Client: The target is the regulatory protein TetR from Actinomycetes.

Target sequence: MPSGVRYSGGMVAESSPRRRTGGRSAVVLTSIRKAVEELIAERGSDAVTIPMVAERAGVNHSSIYRRWGDARTMINDLATYRLDPDRGLPDTGDLHADLTTWAQELISHYSVPVNAALLRGGAAAAGEDESDCLRDRRTEAAGFAARPGSTFTGDQVIDLLVAPIIYRAIFLPWTLPETDARIYVDELCDRST

Starting minibinder: MSLQQRILKQFLKAPTEKEALEVADEFFKENPELESKKGMFKGAIEVIYQNPELKEQVLEYLQ

Consultant: All the structures and binding effects discussed here are computed, not measured in a laboratory.

Client: Is binding to the target preserved in the binder's A44N variant?

Consultant: No, predicted binding is sharply reduced. A44, in the binder's third helix, rests against target L118, while the asparagine variant cannot be placed reliably on the target. A larger, polar side chain probably suits this close hydrophobic contact poorly. The starting design remains the reference, the best so far, on which each round builds.

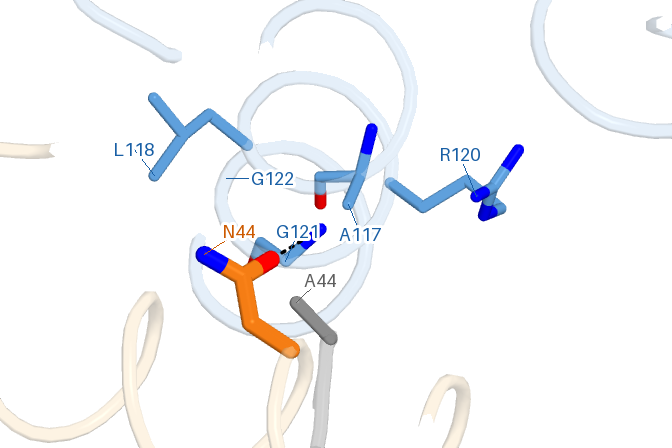
A44N is shown near target A117, L118, R120, G121 and G122, with the old side chain gray, the new one orange and target residues blue. The close-ups each come from a single predicted structure, whose polar contacts are dashed; the text counts only contacts that most of the models share.

Client: Weaker or stronger: the binder with S2H?

Consultant: Neither, by prediction. S2, just before the binder's first helix, has no consistent partner. Histidine reaches target P85, but that contact brings no evident gain, so serine stays.

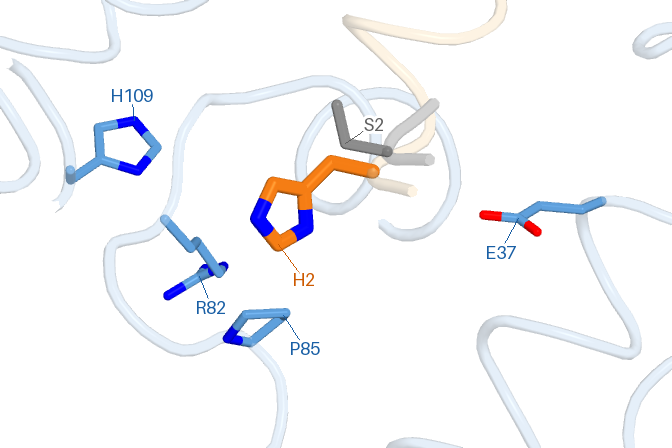
S2H is shown with target E37, R82, P85 and H109.

Client: Is G39L+M40F predicted to improve on the reference?

Consultant: No, it is a large step backward, and both are dropped. In the binder's third helix, G39 grazes target G121 and A125, whereas leucine grazes only A125. Binder M40 lies against target L118 and G122; phenylalanine keeps both and adds Y81. These contacts don't explain the loss. Extra bulk may be awkward so near the target helix, but neither mutation can be blamed alone.

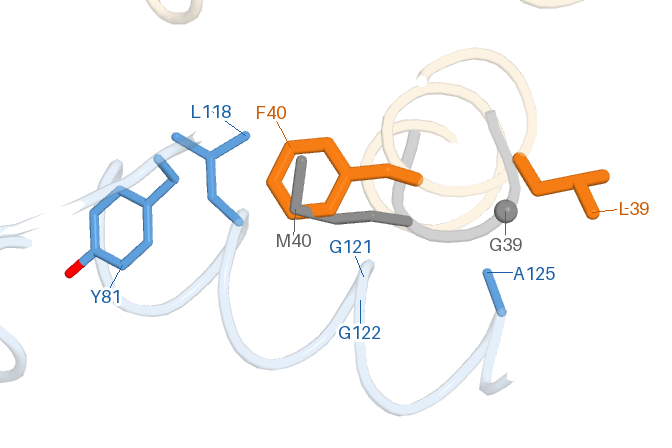
G39L+M40F is shown with target Y81, L118, G121, G122 and A125.

Client: Does Q57E leave the binder's affinity intact?

Consultant: Yes, predicted affinity is about the same. Q57, in the binder's fourth helix, brushes target P113, and glutamate settles against it more fully. Proline offers the new charge no partner, which may be why little changes. The reference keeps Q57.

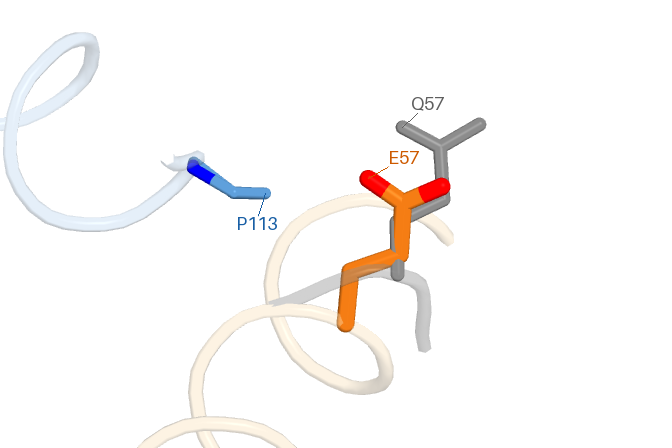
Q57E is shown beside target P113.

Client: Is binding preserved with A44V?

Consultant: No, it is predicted to fall steeply. Alanine's contact with target L118 gives way to an uncertain binding arrangement. Valine is hydrophobic, so polarity alone cannot account for both losses here. Limited room is the likelier reason, and A44 stays.

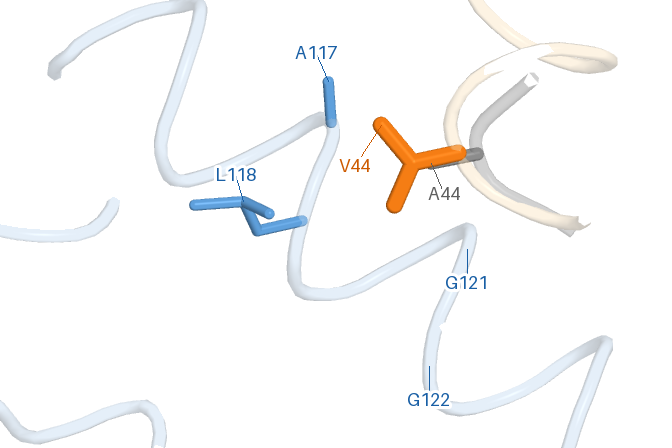
A44V is shown with target A117, L118, G121 and G122.

Client: Is the binder weaker or stronger with L3N+A44I?

Consultant: Much weaker, the predictions say, so neither is kept. L3, in the binder's first helix, normally meets target E37, I40 and A79, and binder A44 meets target L118. The variant has no dependable placement. Isoleucine fits the idea that position 44 is cramped, though making position 3 polar could also contribute.

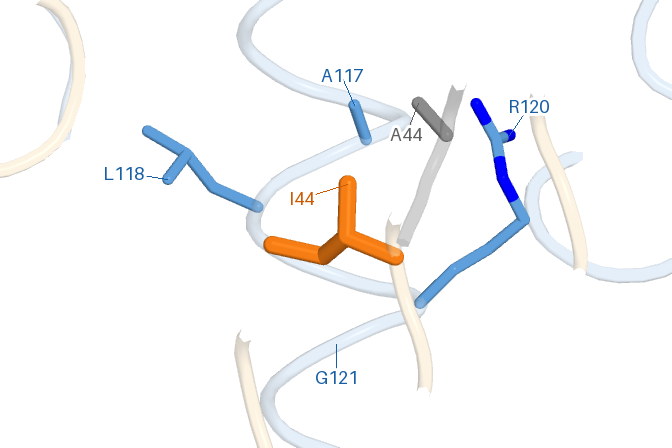
A44I is shown with target A117, L118, R120 and G121.

Client: Do the predictions put M1Q+Q4L ahead of the reference?

Consultant: Yes, it is an improvement. At the binder's tip, position 1 merely trades a glancing contact with target E37 for one with R33. In the first helix, Q4 leans on target Y81, while leucine engages both A79 and Y81, a methyl group and an aromatic ring that plausibly suit a nonpolar partner. Binder L3 also gains target L78, and binder R6 gains target K34 and E37. Q4L looks more influential, but this round doesn't separate the two. Both enter the reference.

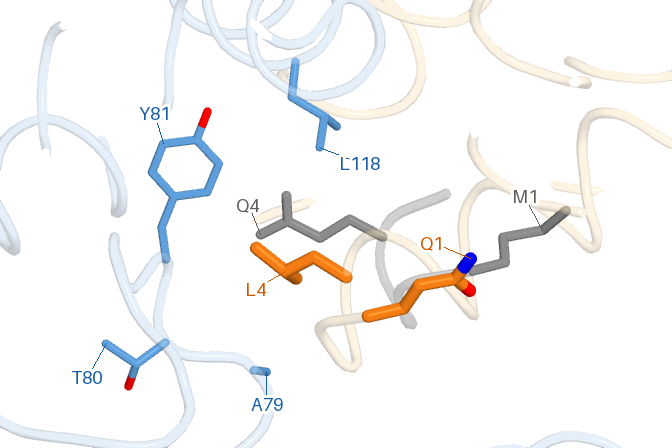
M1Q+Q4L is shown with target A79, T80, Y81 and L118.

Client: Does L3M+Q10V leave affinity intact?

Consultant: Yes, computed affinity is essentially unchanged. Both sit in the binder's first helix. L3 contacts target E37, L78 and A79; methionine exchanges L78 for V36, suggesting some latitude for hydrophobic side chains here. Q10 skims target E37, valine finds no regular partner, and binder R6 loses target K34. Neither mutation is carried forward.

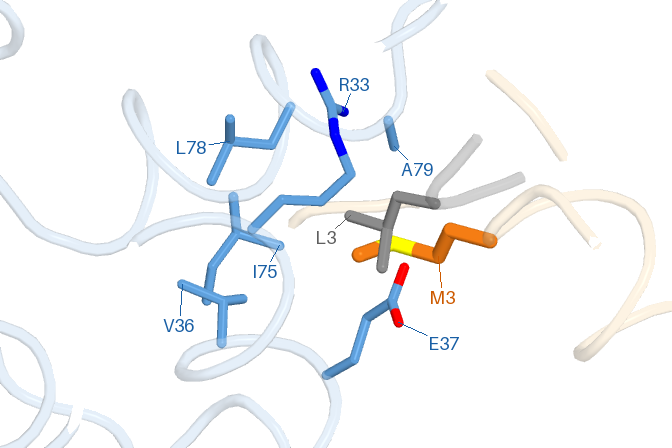
L3M is shown with target R33, V36, E37, I75, L78 and A79.

Client: Is binding preserved in the E33Q variant?

Consultant: Preserved and improved, as modelled. E33, in the binder's third helix, hydrogen-bonds to target S45 and lies against D46. Glutamine instead nestles against target R72, I75 and N76, hydrogen-bonding to N76 and the backbone of R72. It probably helps to remove a negative charge beside an aspartate, and the amide can donate hydrogen bonds that a carboxylate cannot. E33Q joins the reference.

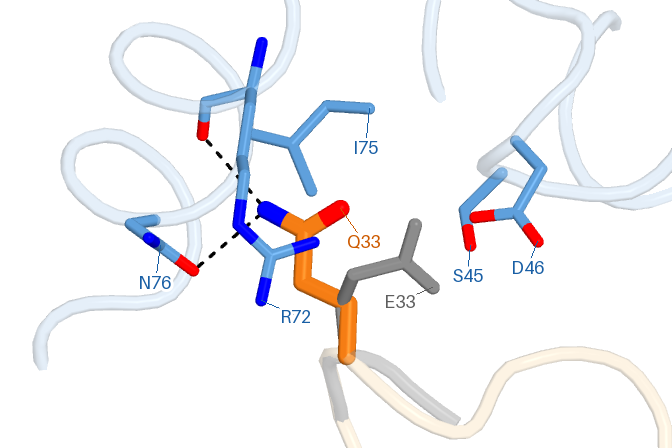
E33Q is shown with target S45, D46, R72, I75 and N76.

Client: Weaker or stronger with R6T?

Consultant: Weaker, by prediction. From the binder's first helix, R6 stretches along target R33, K34 and E37, while threonine reaches only E37. Binder Q33 also loses its bond to the target R72 backbone and its contact with I75. Arginine's length seems useful, and its charge may complement target E37. R6 stays.

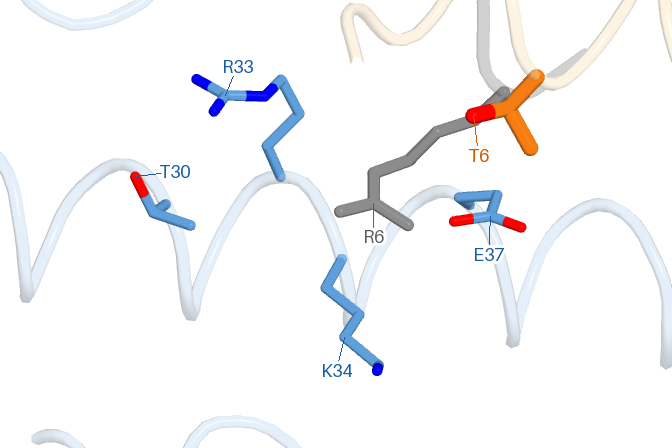
R6T is shown with target T30, R33, K34 and E37.

Client: Is K37S expected to improve on the reference?

Consultant: No, it is a major setback. K37, in the binder's third helix, forms a salt bridge with target D132 and a hydrogen bond to the backbone of A79, despite the like charge of target R135 nearby. Serine hydrogen-bonds to D132, but the salt bridge and backbone bond disappear, and the binder shifts. Linking those sites apparently takes lysine's reach and charge, so it is retained.

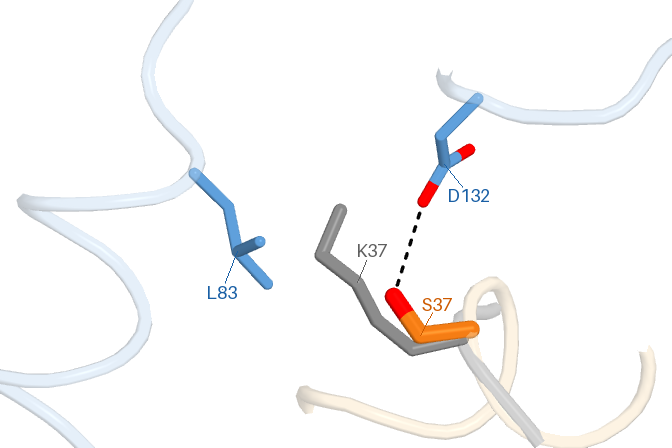
K37S is shown near target L83 and D132, with the old binder laid onto the new pose.

Client: Does I48M leave affinity intact?

Consultant: No, predicted affinity drops sharply. I48, in the binder's third helix, sits against target A117, and with methionine no convincing complex emerges. Both are hydrophobic, so isoleucine's shorter, branched shape may matter, though there are no reliable new contacts to confirm it. I48 stays.

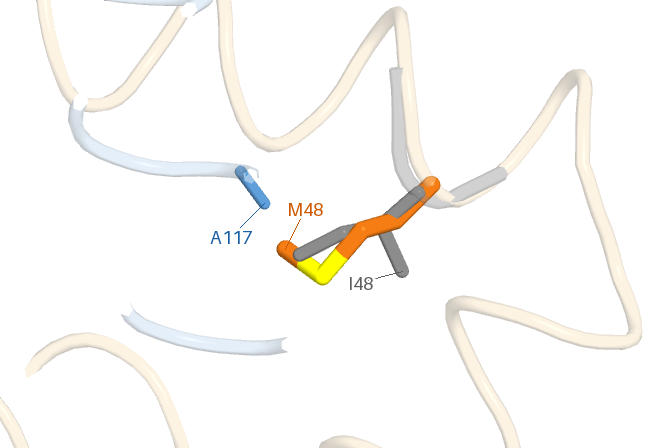
I48M is shown beside target A117, with the variant laid onto the earlier design's pose.

Client: Is binding preserved with Q5R+E30D?

Consultant: No, modelled binding is greatly reduced. Q5, in the binder's first helix, touches target V114 and hydrogen-bonds to N115; arginine holds neither. In the second helix, E30 grazes target G44, and aspartate grazes S45 and D46. Binder R6 gains a salt bridge with target E37, evidently without compensating. Losing the Q5 contacts is a plausible cause, but the mutations come together. Both are discarded.

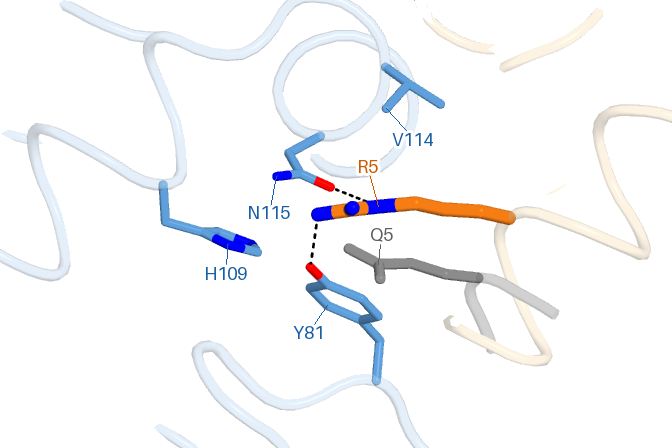
Q5R is shown with target Y81, H109, V114 and N115.

Client: Weaker or stronger: the binder with L4Q?

Consultant: Far weaker in the predictions. Leucine's contacts with target A79 and Y81 are lost, glutamine only brushes target L118, and the binder changes position. Because this restores the original residue while keeping binder Q1, it isolates the value of L4, which probably secures the first helix on a nonpolar patch. Leucine stays.

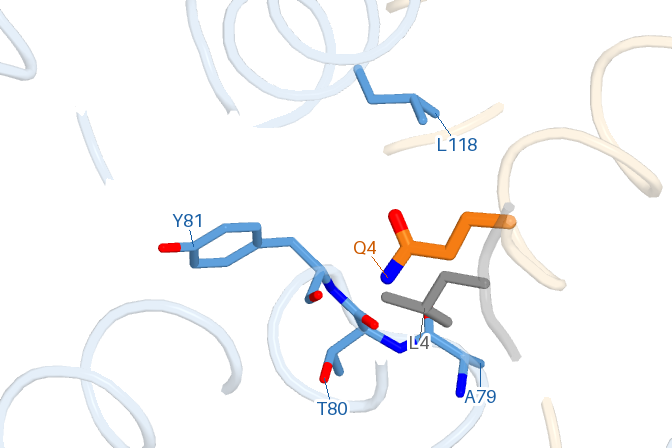
L4Q is shown with target A79, T80, Y81 and L118.

Client: Is N31S predicted to be an improvement on the reference?

Consultant: Yes, and it is adopted. N31, in the loop between the binder's second and third helices, rests on target S45 and hydrogen-bonds to both its side chain and backbone. Serine keeps only the backbone bond, but binder E30 gains a backbone-to-backbone hydrogen bond with S45. The smaller residue may let the two main chains fit together better.

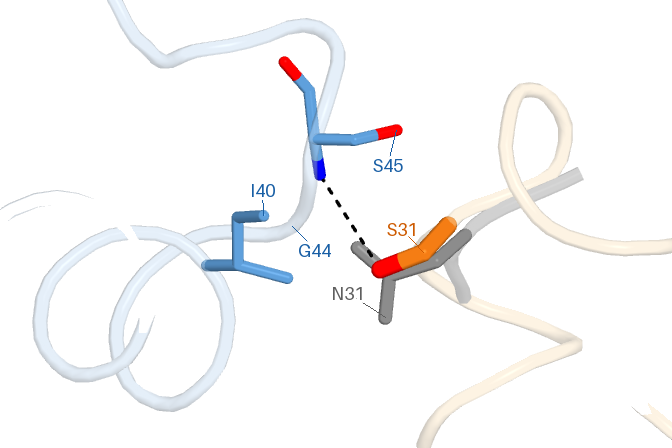
N31S is shown with target I40, G44 and S45.

Client: Which design is best overall?

Consultant: The one carrying M1Q+Q4L+N31S+E33Q. It is predicted to bind far better than the starting design, with a confidently modelled interface.

Final sequence: QSLLQRILKQFLKAPTEKEALEVADEFFKESPQLESKKGMFKGAIEVIYQNPELKEQVLEYLQ

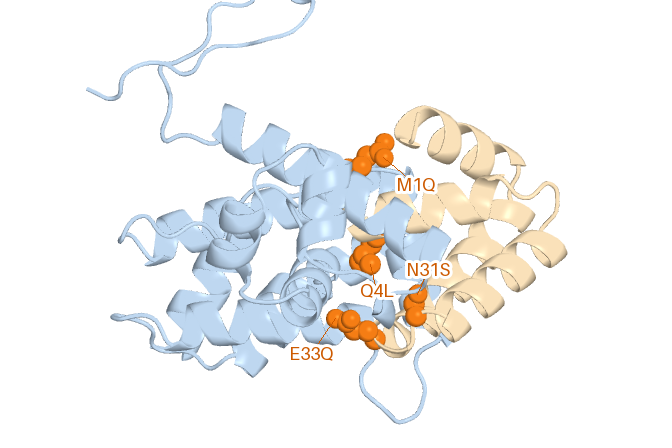
The whole final complex is shown with the target pale blue, the binder pale orange and the side chains changed by M1Q+Q4L+N31S+E33Q as orange spheres.

Client: What does this target want from a binder?

Consultant: The predictions favor closely fitted nonpolar contacts: binder L4 on target A79 and Y81, leucine or methionine at position 3, and binder M40, A44 and I48 along the target helix bearing A117, L118 and G122. Binder V58, Y61 and L62 cover target V112 to V114, though no round tests them.

Among polar contacts, they favor a long, positive side chain at binder position 37 for target D132, a neutral amide at 33 for target R72 and N76, and a small serine at 31 beside target S45. They also favor the long binder R6 near target E37, and probably binder Q5 for target N115.

They disfavor enlarging binder A44, putting methionine at 48, returning glutamine to 4, shortening R6 or K37, and adding bulk at 39 and 40 together. Extra contacts at positions 2 and 57 bring no clear predicted benefit.